Mutating a nanobody against SarZ

The target was the bacterial HTH-type transcriptional regulator SarZ.

Target sequence: MNTGDIISLISKISEKTNKFIINEMKSFGIKDLAPSHGDILFVLLKNEKLTMKEISEKINKDKSTVTALIDKLIKHGYVEKTRDFKDNRVVFVTLTKKGRELKPLFEAISHNLLSTAYKDINEEESEELLKTLVKLYNNF

Starting nanobody, numbered sequentially along the chain: EVQLVESGGGLVQAGGSLGLSCSASGLISRILVSGWYRQAPGKQREFVARILSDGSTYYADTVKGRFTISRDNAKNTVYLQMNSLKPEDTAVYYCSSLDSASRQYWGQGTLVTVSS

Backbone model:
Amino acid sequence: MNTGDIISLISKISEKTNKFIINEMKSFGIKDLAPSHGDILFVLLKNEKLTMKEISEKINKDKSTVTALIDKLIKHGYVEKTRDFKDNRVVFVTLTKKGRELKPLFEAISHNLLSTAYKDINEEESEELLKTLVKLYNNF
Amino acid sequence: EVQLVESGGGLVQAGGSLGLSCSASGLISRILVSGWYRQAPGKQREFVARILSDGSTYYADTVKGRFTISRDNAKNTVYLQMNSLKPEDTAVYYCSSLDSASRQYWGQGTLVTVSS
């Protein structure tokens, strides 16, 4: 493996990360959800309410993808939509009580992912990795 | 202060059985998930088994069919029955609990050694 393989390696790491998260979600009893549902739940835990546009921007997914993710979260009873009383065209997405109860489970999953991914990687190495990855990101 | 204490570790021959227990004290929030992890020398701590508050159980692929997690709510104790043990099951076994306030608790660990 050489430096010419880095882009391919990033893709493979992303695949491994998604598989890990899905398996962790199953083992915590969280069924029928993808890692991107977790991303939405995390941003809603940090923000009392968000529009569909704000969610799309925060998780870096297009509107149609966000709509599908939100519809499934509504189906499971984790989120709900409410209309702004001042402007009926504005729809907010908020966590239900059931959705907020997932917080400890998703925080544990996130911790387990990072512990697995950064094994034998110290803070200096991870900071250097981040710096280089940001450069790669900005070349596009 | 919340404390988890493992017991039941020891030396066992390959093919044998061993039961671990984990007693919890000082709990202040509802426990959502209890489980077992293990760490062999020089290796990363890995998931073994979980039991949820509703009684559902989950296992790592490497232990399915051989290990059984259970819980006695009256004693605040979680168990791991390990059957058909293999040398690769040799590790320090840790119990863990996750409460509704996002606190994760760990025991001190109990050594299980499986001789060939």

All structures and binding outcomes here were computed, and none has experimental backing.

The first design introduced S29F into the binder's CDR1, where Ser29 made no steady contact with the target. The S29F variant was predicted to lose much of its affinity. It could not be placed on SarZ with confidence, and the contacts did not explain why. The starting sequence remained the baseline, the best design so far.

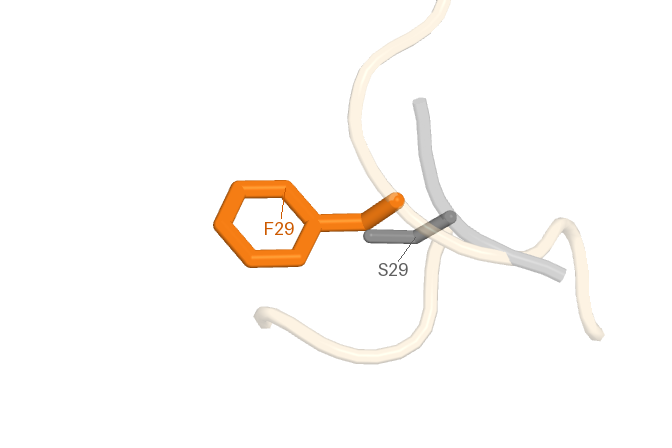
Close-up of S29F, with the old side chain gray and the new one orange; target residues, blue in these close-ups, are too distant to appear here. Here and below, any dashes link polar atoms that lie close in one sampled model; some don't hold up in repeat predictions, and the text doesn't count them.

The next design paired R50K and L52E in CDR2. The binder's Arg50 formed a salt bridge with the target's Glu24, hydrogen-bonded to Ser27 and lay against Ser27 and Phe28, while the binder's Leu52 also touched Phe28. Following these mutations, the nanobody was predicted to bind far more weakly. No reliable binding mode emerged, and both were dropped. Lysine keeps arginine's charge but lacks its flat, hydrogen-bonding head, and glutamate puts a charge beside an aromatic ring, so either could have been responsible.

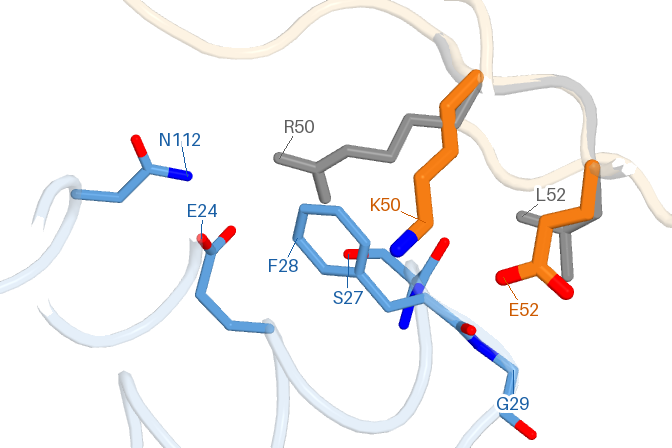
R50K and L52E laid onto the baseline pose, with target residues Glu24, Ser27 and Phe28.

L52I and Y58V came next, also in CDR2. Leu52 rested on the target's Phe28, and the binder's Tyr58 covered the target's Lys26, Ser27 and Gly29. The pair was expected to weaken binding severely. The complex was left without a well-defined arrangement, and the baseline stood. Both replacements branch close to the backbone and may have fitted this helix end poorly, but their effects could not be separated.

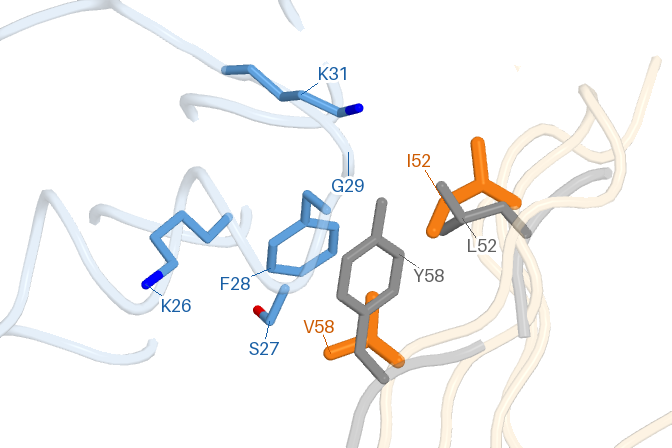
L52I and Y58V, with target residues Lys26, Ser27, Phe28 and Gly29.

Y58K was then tried alone, replacing the binder ring that spanned the target's Lys26, Ser27 and Gly29. This variant suffered a large loss of predicted affinity. It found no convincing position on the target and was set aside. A flexible lysine probably could not supply the same flat surface, and its positive charge may have been unwelcome near the target's Lys26 and Lys31.

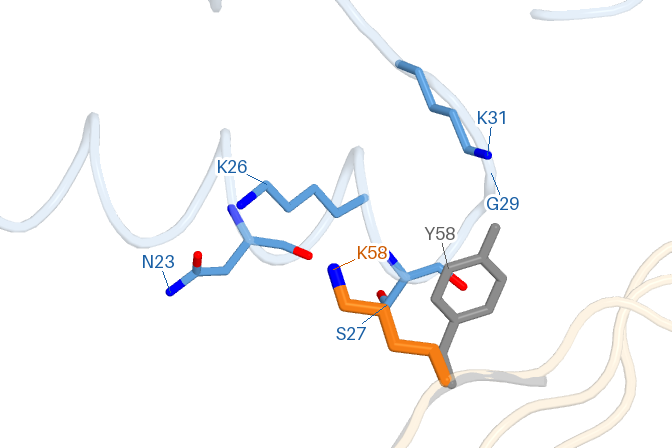
Y58K laid onto the baseline pose, with target residues Lys26, Ser27, Gly29 and Lys31.

Another design combined R50H in CDR2 with S102W in CDR3. Arg50 engaged the target's Glu24, Ser27 and Phe28, while the binder's Ser102 sat against the target's Pro104 and hydrogen-bonded to Glu107. With both mutations, modelled binding was much weaker. The pose became uncertain, and neither was kept. Histidine is shorter than arginine and mostly uncharged, and tryptophan is far bulkier than serine, so both ends of the contact patch may have been disturbed.

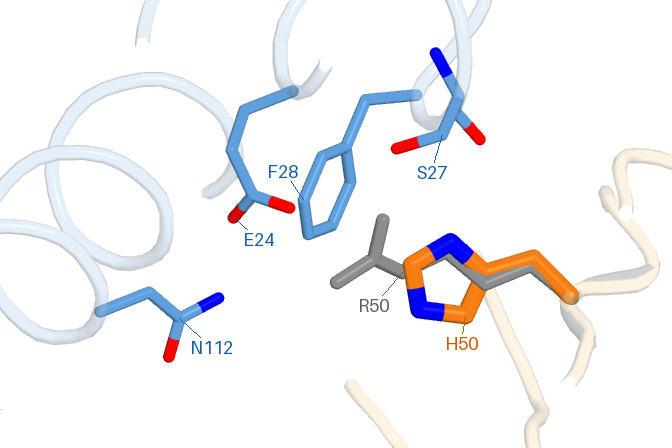
R50H laid onto the baseline pose, with target residues Glu24, Ser27 and Phe28.

S102L changed only the small CDR3 residue that met the target's Pro104 and Glu107. It was expected to weaken binding greatly. Again no dependable pose was found, and the baseline was unchanged. Leucine cannot hydrogen-bond to glutamate through its side chain and needs more room than serine. Together with the tryptophan design, this suggested that the site suited a small polar residue.

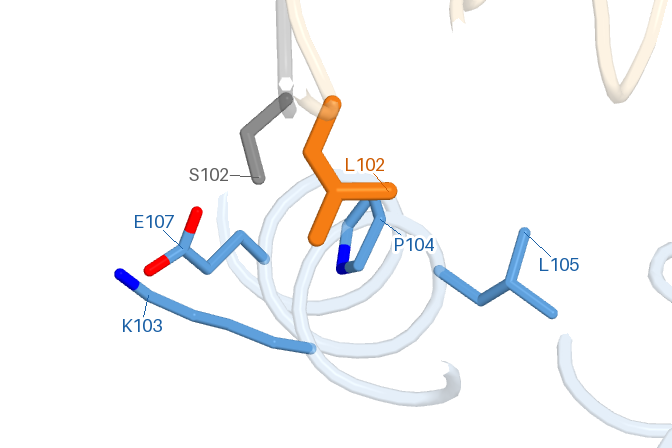
S102L laid onto the baseline pose, with target residues Lys103, Pro104, Leu105 and Glu107.

V33A shortened a CDR1 side chain that pressed against the target's Phe28. The V33A variant gained substantially in predicted affinity and became the new baseline. Ala33 still touched Phe28. Elsewhere, the binder's Arg50 lost its salt bridge to the target's Glu24, and its Tyr58 lost contact with Lys26. The contacts alone did not account for the gain, although a smaller side chain may have let the nanobody settle more comfortably around Phe28.

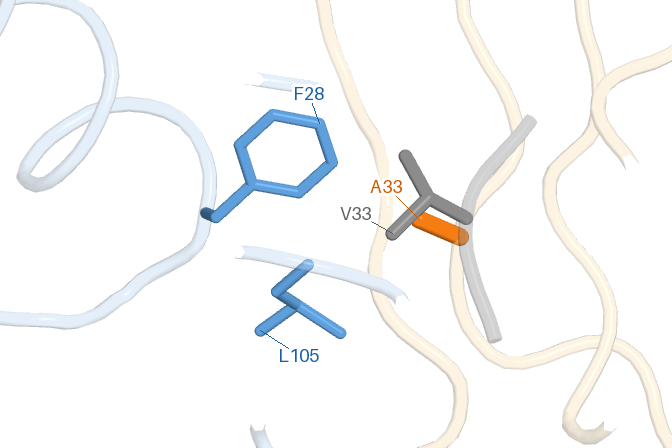
V33A, with target residues Phe28 and Leu105.

On this new baseline, R50I replaced the CDR2 arginine, which still hydrogen-bonded to the target's Ser27 and lay against Ser27 and Phe28. Following R50I, the nanobody was predicted to bind more weakly. It adopted a different pose, with Ile50 against the target's Pro104, and the mutation was discarded. Isoleucine lacks arginine's reach and polar tip, which may have helped hold the original orientation.

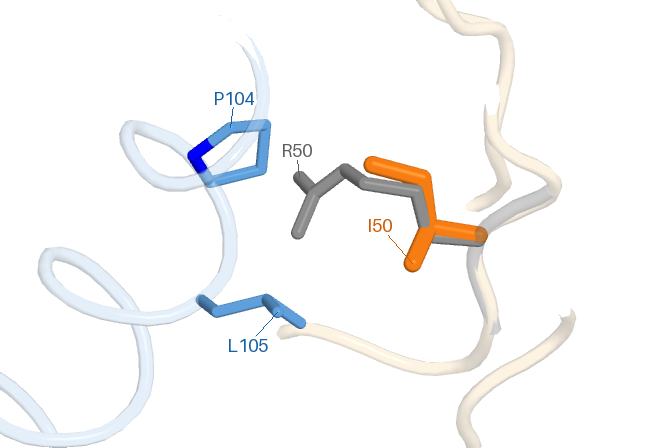
R50I with the baseline binder laid onto the new pose, showing target residues Pro104 and Leu105.

The following design joined S29F in CDR1 with Q104Y in CDR3. The binder's Ser29 had no lasting target contact, and its Gln104 only grazed the target's Ala108 and Asn112. Together, the mutations were expected to improve binding, and both joined V33A in the baseline. Tyr104 lay along the target's Ala108, His111 and Asn112 and hydrogen-bonded to Asn112. The binder's framework Arg45 also gained a hydrogen bond to the target's Ser115, whereas Phe29 made no steady contact.

A broad ring with a polar tip plausibly suited this partly polar helix face, but Q104Y was never tested alone, so the gain belonged to the pair. S29F had fared badly in the starting sequence, a reminder that a mutation's effect can depend on what accompanies it.

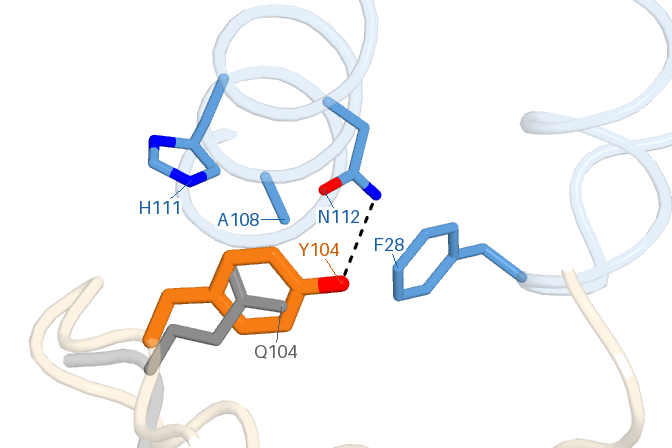
Q104Y, with target residues Phe28, Ala108, His111 and Asn112.

R50Q returned to the CDR2 arginine and its contacts with the target's Ser27 and Phe28. The R50Q variant showed a steep fall in predicted affinity. It had no trustworthy pose, so Arg50 stayed. Glutamine can donate hydrogen bonds, which suggested that polarity alone was insufficient and that arginine's length and flat, charged head mattered together.

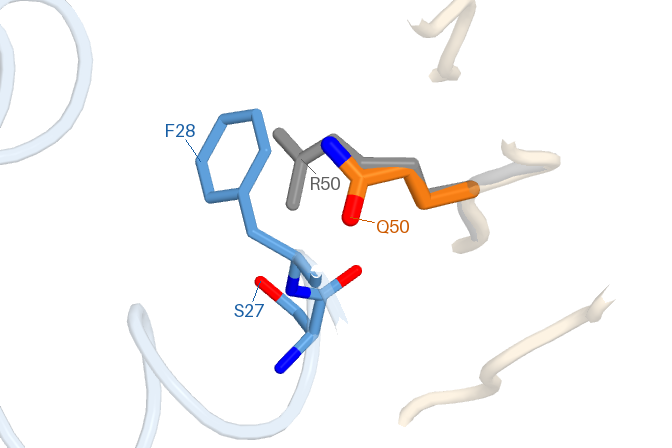
R50Q laid onto the baseline pose, with target residues Ser27 and Phe28.

D99S altered a CDR3 aspartate that only brushed the target's Pro104. After this mutation, computed binding was far weaker, and the baseline was retained. Ser99 made the same marginal contact. The binder's Arg50 gained a hydrogen bond to the backbone of the target's Ser27, while its framework Gln44 lost one to the backbone of Thr116. These shifts hardly explained so large a loss; Asp99 may have helped shape CDR3.

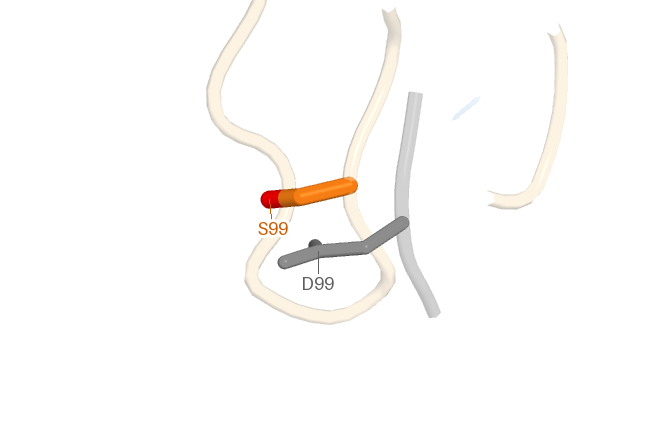
D99S, with no target residue near enough to be drawn.

Y58F and Y104E were then made together. The binder's Tyr58 again covered the target's Lys26, Ser27 and Gly29, and its Tyr104 lay along Ala108, His111 and Asn112, hydrogen-bonding to the last. The combination was expected to weaken binding sharply and was not adopted. Phe58 kept Ser27 and Gly29 but lost Lys26. Glu104 touched Ala108 and hydrogen-bonded to His111 but no longer engaged Asn112, and the bond from the binder's Arg45 to the target's Ser115 disappeared. Thinner coverage at both sites was a likely cause, though neither mutation could be singled out.

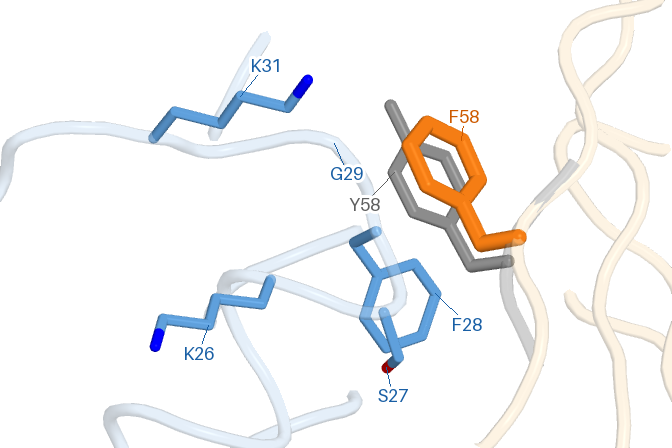
Y58F, with target residues Lys26, Ser27, Phe28 and Gly29.

A further design combined R50Q and Y58L, changing the CDR2 residues that met the target's Ser27 and Phe28, and its Lys26, Ser27 and Gly29, respectively. This variant lost much of its predicted affinity. No clear binding mode remained, and it was dropped. Because R50Q had already done the same alone, the result said little about Leu58 beyond its offering no rescue.

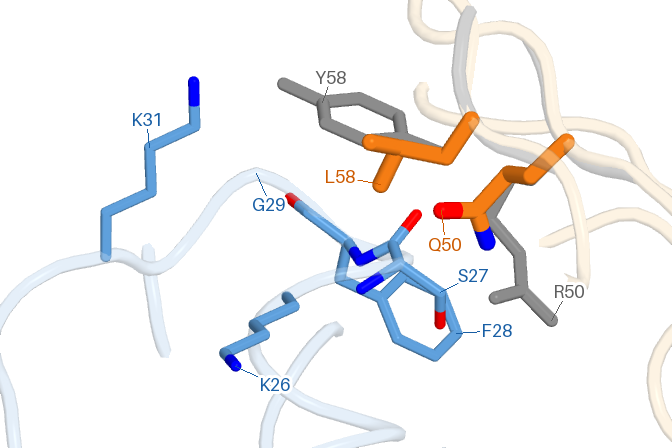
R50Q and Y58L laid onto the baseline pose, with target residues Lys26, Ser27, Phe28 and Gly29.

Y58S was next paired with L98I. Tyr58 spanned the target's Lys26, Ser27 and Gly29, and Leu98 in the binder's CDR3 nestled against the target's Pro104, Leu105 and Ala108. Following these mutations, the nanobody was predicted to bind more weakly, so the baseline held. Ser58 touched only Ser27, hydrogen-bonding to its backbone. Ile98 kept Pro104 and Ala108 but exchanged Leu105 for Phe28. The new hydrogen bond may have partly offset the missing ring, although the altered hydrophobic fit could also have contributed to the loss.

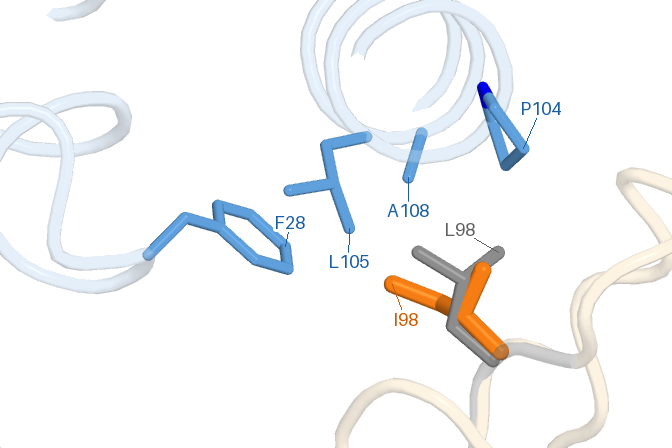
L98I, with target residues Phe28, Pro104, Leu105 and Ala108.

S100V changed a CDR3 serine that scarcely reached the target's Pro104. It was expected to leave binding about as it was, and it was not carried forward. Val100 was equally peripheral, so its extra hydrophobic surface probably had little to bury against.

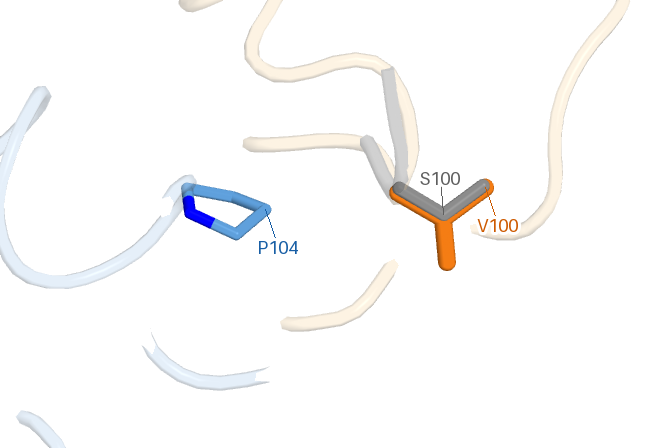
S100V, with target residue Pro104.

The best design overall carried S29F, V33A and Q104Y. It was predicted to bind far better than the starting nanobody, with moderate confidence in the modelled interface.

Final sequence: EVQLVESGGGLVQAGGSLGLSCSASGLIFRILASGWYRQAPGKQREFVARILSDGSTYYADTVKGRFTISRDNAKNTVYLQMNSLKPEDTAVYYCSSLDSASRYYWGQGTLVTVSS

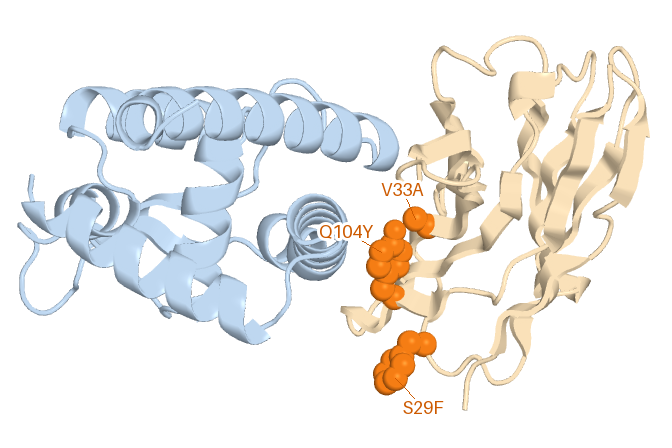
The whole final complex, with the target pale blue, the binder pale orange and the side chains that differ from the start as orange spheres.

The predictions favored a binder that surrounded the target's Ser27 and Phe28 while covering the helical stretch from Pro104 to Thr116. Around the first patch, they favored a small alanine at binder position 33 and arginine at 50, even without its salt bridge. Leu52 and Tyr58 completed that patch, and no design replacing either did better, although most carried another mutation too. Along the second patch, the preferred design had hydrophobic leucines at binder positions 32 and 98, a small hydrogen-bonding serine at 102, and tyrosine at 104, where ring packing and a bond to the target's Asn112 came together. The binder's framework helped as well, with Phe47 against the target's Ser27 and hydrogen bonds from Tyr37 to Glu24 and Asn112, Gln44 to the Thr116 backbone, and Arg45 to Ser115.

The predictions argued against replacing the binder's Arg50, putting lysine at 58 or adding bulk at 102. They also favored keeping Asp99 despite its faint contact, while valine at 100 offered no advantage. Phe29 appeared in the best design but was disfavored alone in the starting sequence, so the predictions supported it only alongside Ala33 and Tyr104.